Student: The target is a bacterial DUF5655 domain-containing protein: MGNHVEIETFIDQWPESSNGCQAVFSRLYDFLKRLSGTRIEFHARPGITYSLRGVPQNDSHYPLFVMIDVIDDQPRWLSVCFYEQLVNDAEGRGDTVPGGLLGEDGLCFDVESEDEELIHYLMQLIAEACEAVGE

The starting design is a 66-residue minibinder: EEEEEEEIIELLMILLKMLMRFARGSGGDDPKGIIYSIKKAIRFLRAMLYKIDAEEEEEERRRRRR

The two are predicted to dock like this:
Amino acid sequence: MGNHVEIETFIDQWPESSNGCQAVFSRLYDFLKRLSGTRIEFHARPGITYSLRGVPQNDSHYPLFVMIDVIDDQPRWLSVCFYEQLVNDAEGRGDTVPGGLLGEDGLCFDVESEDEELIHYLMQLIAEACEAVGE
Amino acid sequence: EEEEEEEIIELLMILLKMLMRFARGSGGDDPKGIIYSIKKAIRFLRAMLYKIDAEEEEEERRRRRR
Repeated sequence: MGNHVEIETFIDQWPESSNGCQAVFSRLYDFLKRLSGTRIEFHARPGITYSLRGVPQNDSHYPLFVMIDVIDDQPRWLSVCFYEQLVNDAEGRGDTVPGGLLGEDGLCFDVESEDEELIHYLMQLIAEACEAVGE
Repeated sequence: EEEEEEEIIELLMILLKMLMRFARGSGGDDPKGIIYSIKKAIRFLRAMLYKIDAEEEEEERRRRRR
């Protein structure tokens, strides 16, 4: 599929940076590919924002279960967003963004480094959201 | 008119990204308010752009159903 090749090209062409966000984006993408009952969308506004989205394959109340955005290019950093209803942010690490998830309120996390604890936490939330969106 | 609004939002996002780079490079001191405030502004503008995208996707869906 063209979308899949586009994502891989985007990762391959990542600007040089010491913050490790290329690796994080790639790991989250690989994680999304392993989730069942879902598909992946990539929405790009070159020079502005790049949005990787985990989407339920069947009709759902929610149009997506996770949005992973690349916000800037110097350096690139990530914003990972969920609908609050799909996840339990038990550690209170996210920020609520009014209207920040396709017109609805979102719960968003910034990733600016290869922070293993945060990445593990986010992967747990992604899995929770994926299960919840399927109900 | 939506095209003009969209262009303005994109320009503001570019400006805020430049401002954030300046704030990070101008001193070792981040008073917690400046970088955080810029990130919040960027998230707000991103939400506006994505709302426009969602409206366009809904229109495209309607057209496919004939």

How does it sit?

Tutor: Two helices lie against the target's strands and neighbouring loops. The first touches the target's Arg45, Ile48, Ile71 and Asp72. The second forms salt bridges with the target's Arg45, Asp69, Asp95, Asp110 and Glu112. Every structure here, and every gain, loss or tie, is computed rather than measured.

Student: The first trial combines Arg43→Phe and Tyr50→Leu. Do they weaken or strengthen the predicted grip?

Tutor: They strengthen it. Binder position 43 trades salt bridges to the target's Asp95 and Asp110 for a snug seat among Cys81, Val97, Gly100, Leu101 and Cys108. Position 50 gives up hydrogen bonds to the target's Thr49 and Asp69 and settles against Arg53, Leu64 and Leu102. Burying nonpolar surface probably helps, though neither substitution can take sole credit. This design becomes the parent, the basis for comparison.

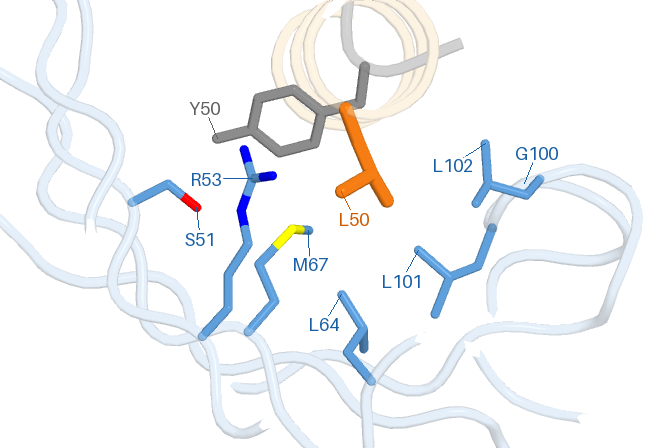
Tyr50→Leu near the target's Arg53, Leu64 and Leu102, with the old side chain gray, the new one orange and target residues blue. Throughout, dashed lines are the polar contacts of just the one model drawn; the text follows the consensus of the predictions, so the two can differ.

Student: Is binding impaired by Phe43→Tyr?

Tutor: No, it's predicted to be preserved. Tyrosine hydrogen-bonds to the target's Ser79 and Asp110 and keeps Val97 and Cys108, but leaves Cys81, Gly100 and Leu101. The exchange appears even, and the parent keeps Phe43.

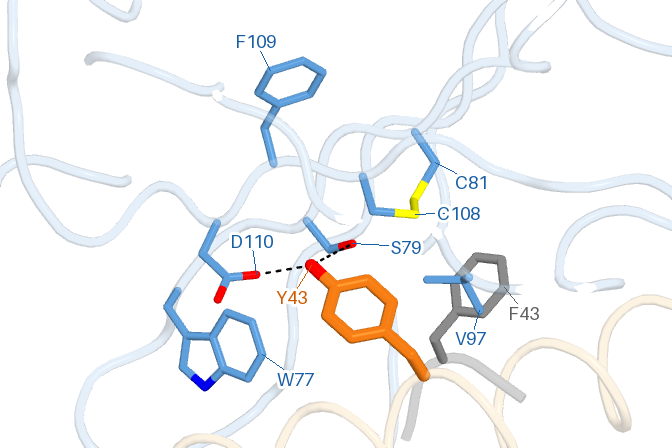
Phe43→Tyr with the target's Ser79, Val97, Cys108 and Asp110.

Student: With Met20→Phe and Arg46→Gln together, does the binder hold on any differently?

Tutor: Yes, it's expected to lose some hold, so both are dropped. Either residue at position 20 touches the target's Trp77. Gln46 hydrogen-bonds to the target's Asp69 and Ser79 but cannot keep arginine's salt bridge to Asp69, and the binder's Phe43 loses part of its seat. The missing charge is a suspect, but this trial cannot separate the substitutions.

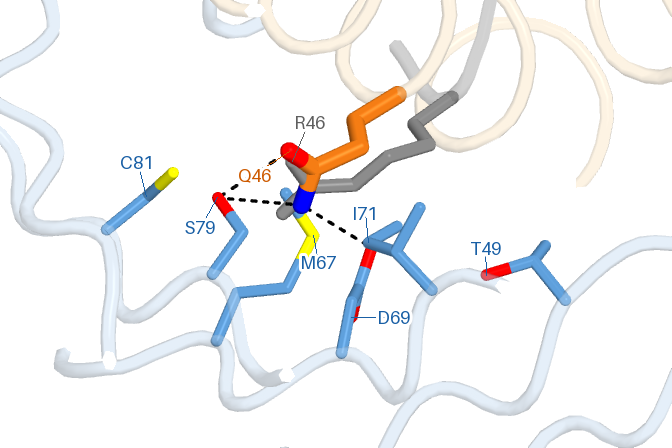
Arg46→Gln with the target's Asp69, Ile71 and Ser79.

Student: Is the effect of Phe43→Ile on affinity enhancing, neutral or detrimental?

Tutor: Neutral, by prediction. Isoleucine keeps the target's Val97 and meets Ile71 and Trp77 in place of phenylalanine's other partners. An aromatic ring seems optional if there is nonpolar bulk. The parent stands.

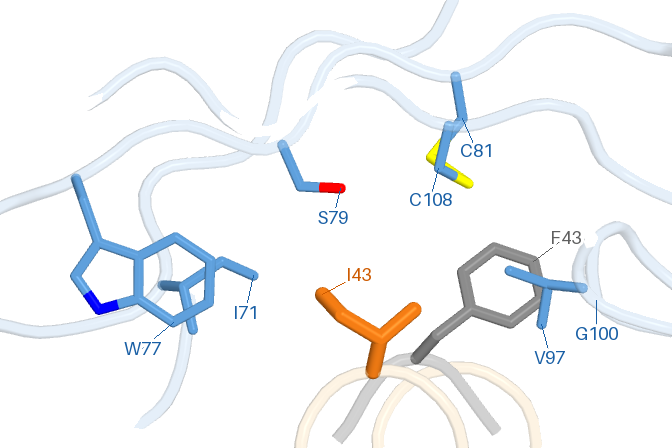
Phe43→Ile with the target's Ile71, Trp77 and Val97.

Student: Is Phe43→Gln an upgrade over the parent?

Tutor: No, it's a predicted downgrade, so Phe43 stays. Glutamine hydrogen-bonds to the target's Ser79 and Asp110, as tyrosine does, but loses the nonpolar contacts. Those bonds alone apparently cannot replace the packing.

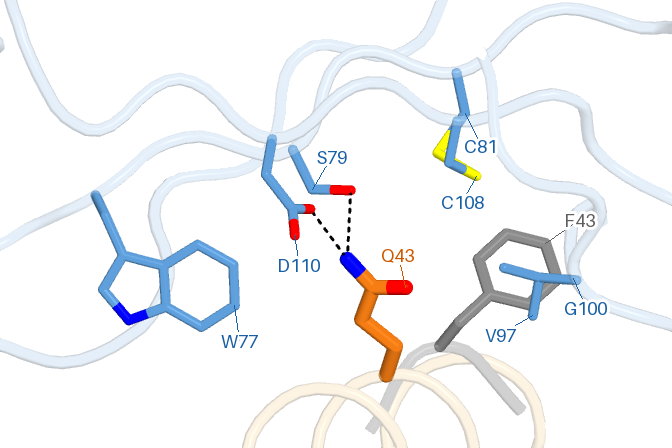
Phe43→Gln with the target's Ser79, Val97 and Asp110.

Student: Would you class Glu57→Gln as affinity-enhancing, affinity-reducing or neutral?

Tutor: Neutral, as modelled, and it isn't kept. Glutamine replaces a like-charge encounter with the target's Glu41 with a hydrogen bond. That sounds favorable, but water may screen the repulsion at this edge of the interface, leaving little to gain.

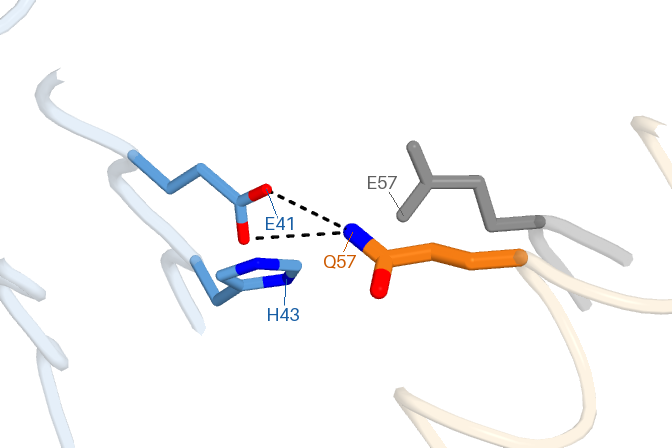
Glu57→Gln with the target's Glu41 and His43.

Student: Does Arg46→Asn weaken or strengthen the grip?

Tutor: It weakens the predicted grip, so Arg46 remains. Asparagine hydrogen-bonds to the target's Thr49 and Asp69, but the salt bridge to Asp69 and the bond to Ser79 disappear. With this position changed alone, there is better reason to think arginine's charge and reach matter.

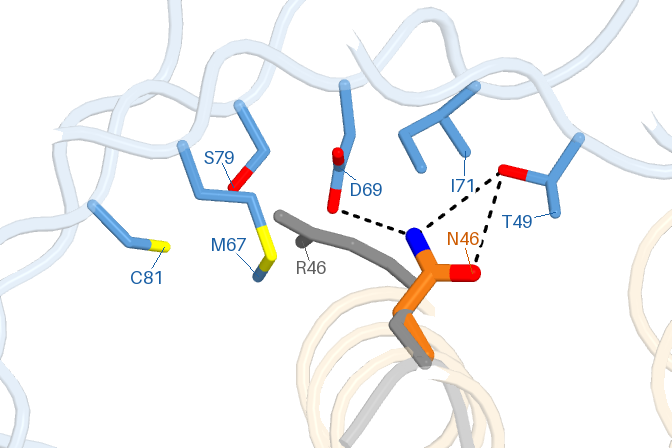
Arg46→Asn with the target's Thr49, Asp69 and Ser79.

Student: Does Leu49→Asp impair binding?

Tutor: Yes, predicted binding suffers, and the parent keeps Leu49. Leucine rests against the target's Arg45, so an acid might seem a natural partner, yet the variant cannot be placed reliably on the target. Perhaps arginine's long stem needs nonpolar cover, but there are no trustworthy new contacts to confirm that.

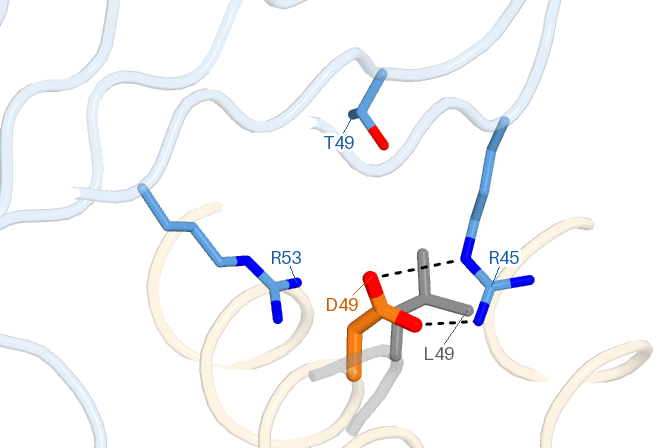
Leu49→Asp with the target's Arg45, Thr49 and Arg53.

Student: If we swap in Asp53→Asn, does the hold change?

Tutor: Yes, the modelled hold is far weaker, so the parent stands. The binder's aspartate forms salt bridges with the target's Arg45 and Arg53 and hydrogen-bonds to His43. Asparagine has nearly the same shape without the charge, which suggests the charge anchors this end. The variant's placement is too uncertain to describe its contacts.

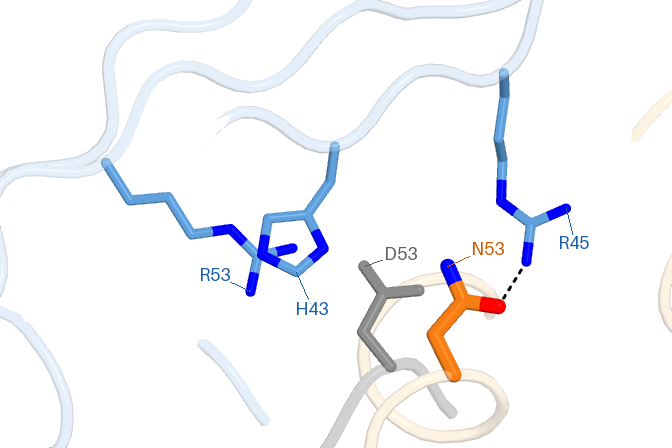
Asp53→Asn with the target's His43, Arg45 and Arg53.

Student: How would you classify the effect of Tyr36→His?

Tutor: Enhancing, in the predictions, and it joins the parent. Both rings lean on the target's Asp95. Elsewhere, the binder's Ala47 gains contact with the target's Leu101 and Leu102, while the binder's Leu50 loses Leu102. These contacts don't clearly explain the gain.

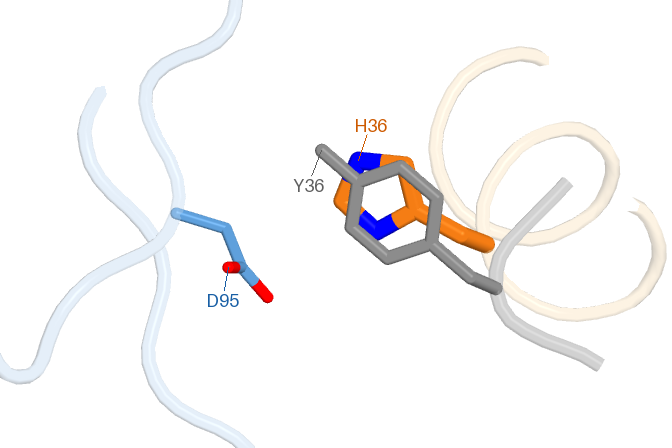
Tyr36→His beside the target's Asp95.

Student: Does Ala54→Leu improve on the parent?

Tutor: Yes, it's a predicted upgrade and is carried forward. Alanine has no consistent partner, whereas leucine reaches the target's Pro63, and the binder's Leu50 regains the target's Leu102. The longer side chain plausibly extends the nonpolar patch along these loops.

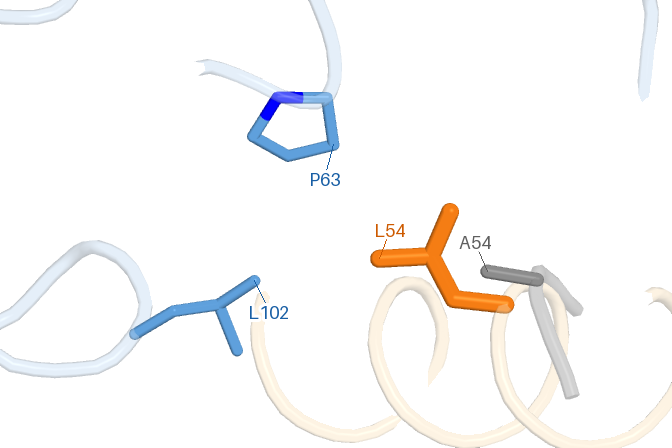
Ala54→Leu with the target's Pro63 and Leu102.

Student: Is the Lys17→Ile variant affinity-enhancing, affinity-reducing or neutral?

Tutor: It's computed to be affinity-enhancing and becomes the parent. Lysine hydrogen-bonds to the target's backbone at Gly47, Ile48 and Ile71. Isoleucine gives up those bonds and nestles against Ile48, Ile71 and Asp72. Stripping water from a charged group is costly, so a nonpolar residue may fit better between the target's isoleucines.

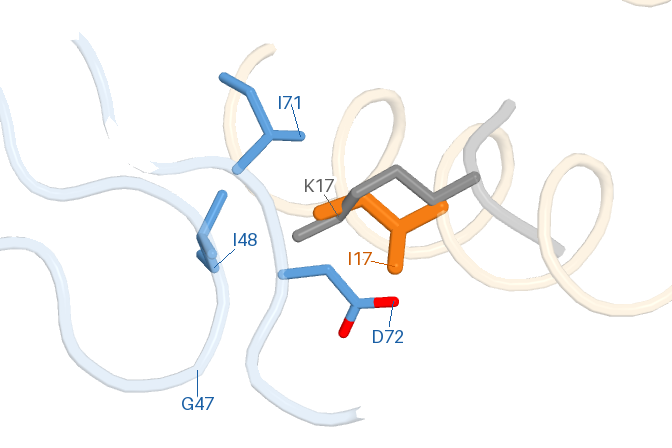
Lys17→Ile with the target's Gly47, Ile48, Ile71 and Asp72.

Student: What does Ala47→Leu do to the grip?

Tutor: The predicted grip weakens, so Ala47 stays. Alanine only grazes the target's Gly100, Leu101 and Leu102, while leucine presses on Gly100 and Leu101. However, the binder's Phe44 loses Gly100, and its Asp53 loses the hydrogen bond to the target's His43. The extra bulk may nudge the helix out of place.

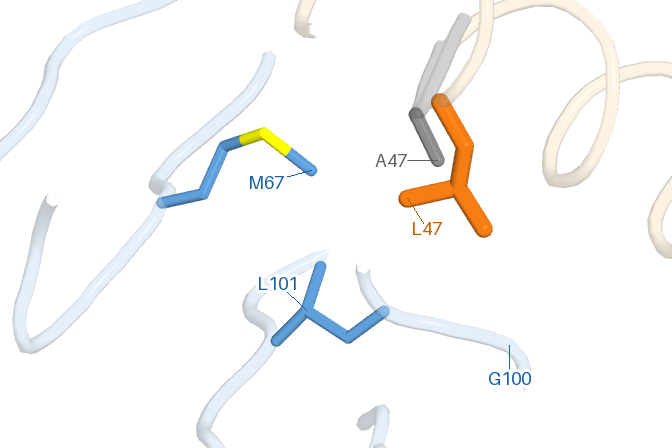
Ala47→Leu with the target's Met67, Gly100 and Leu101.

Student: Is binding impaired by Phe44→Tyr?

Tutor: No, it's expected to be preserved. Both rings lie against the target's Val97 and Gly100. Tyrosine adds a hydrogen bond to the target's backbone at Pro98, which may merely replace one to water. The parent keeps Phe44.

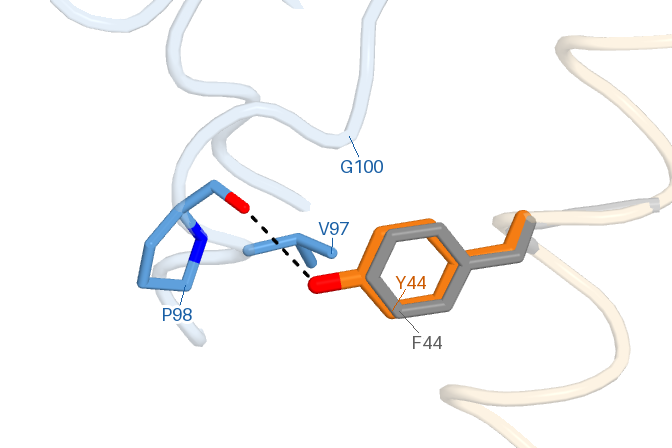
Phe44→Tyr with the target's Val97, Pro98 and Gly100.

Student: Does the binder hold on differently with Lys51→Pro?

Tutor: Yes, it loses much of its predicted hold, and Lys51 stays. Both residues touch the target's Leu102, but proline lacks the backbone hydrogen a helix needs and probably distorts it. Even the first helix shifts, with the binder's Arg21 losing its salt bridge to the target's Asp72.

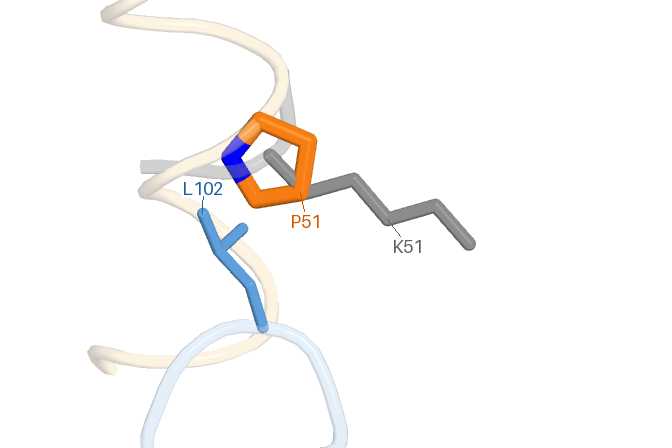
Lys51→Pro beside the target's Leu102.

Student: Is Arg46→His enhancing, neutral or detrimental?

Tutor: Strongly detrimental, by prediction, so the parent is unchanged. Histidine touches the target's Thr49 and hydrogen-bonds to Asp69, but loses the salt bridge and the contacts with Ile71 and Ser79. Like asparagine, it is short and mostly uncharged, and its rigid ring may be harder to accommodate.

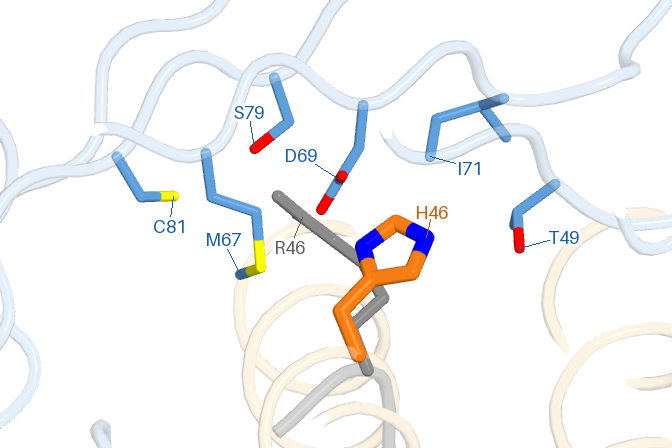
Arg46→His with the target's Thr49, Asp69, Ile71 and Ser79.

Student: Is Phe43→Gly an upgrade?

Tutor: No, it's a large predicted downgrade and is set aside. Glycine merely brushes the target's Val97, leaving Cys81, Gly100, Leu101 and Cys108 without phenylalanine's cover. That fits a need for nonpolar bulk, and glycine may also loosen the helix.

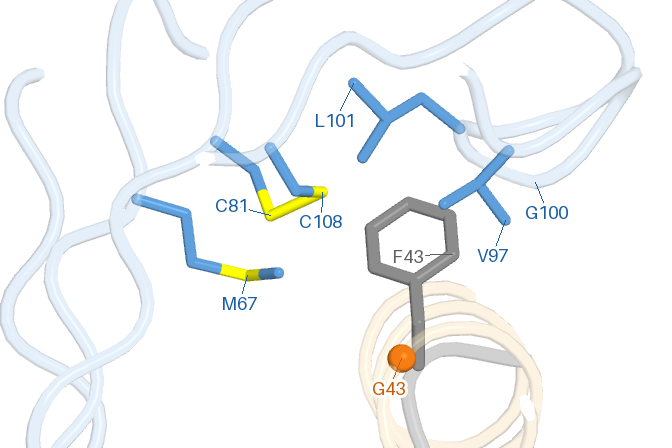
Phe43→Gly with the target's Cys81, Val97, Leu101 and Cys108.

Student: Which design comes out best overall?

Tutor: The one carrying Lys17→Ile, Tyr36→His, Arg43→Phe, Tyr50→Leu and Ala54→Leu. It is predicted to bind far better than the start, with a confidently modelled interface. Its sequence is: EEEEEEEIIELLMILLIMLMRFARGSGGDDPKGIIHSIKKAIFFLRAMLLKIDLEEEEEERRRRRR

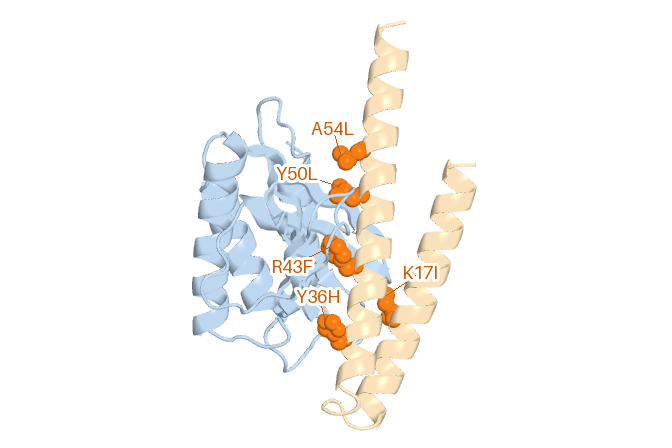
The final complex, with the target pale blue, the binder pale orange and side chains that differ from the start as orange spheres.

Student: What does this target want from a binder?

Tutor: The predictions favor nonpolar packing alongside well-placed charges. Binder position 43 needs a bulky hydrophobic side chain near the target's Val97, with Phe, Tyr and Ile about equal. Ile17 suits the target's Ile48 and Ile71, and Leu54 suits its Pro63. Leu50 fits beside the target's Leu64 and Leu102, though it is never tested alone. Binder position 44 accepts Phe or Tyr, and histidine is preferred to tyrosine at 36 for unclear reasons.

Among charges, they favor the binder's Arg46 facing the target's Asp69 and Ser79, and the binder's Asp53 facing the target's Arg45 and Arg53. They argue against removing either charge, and against glutamine or glycine at binder position 43, leucine's bulk at 47, aspartate in place of Leu49, and proline within the helix at 51.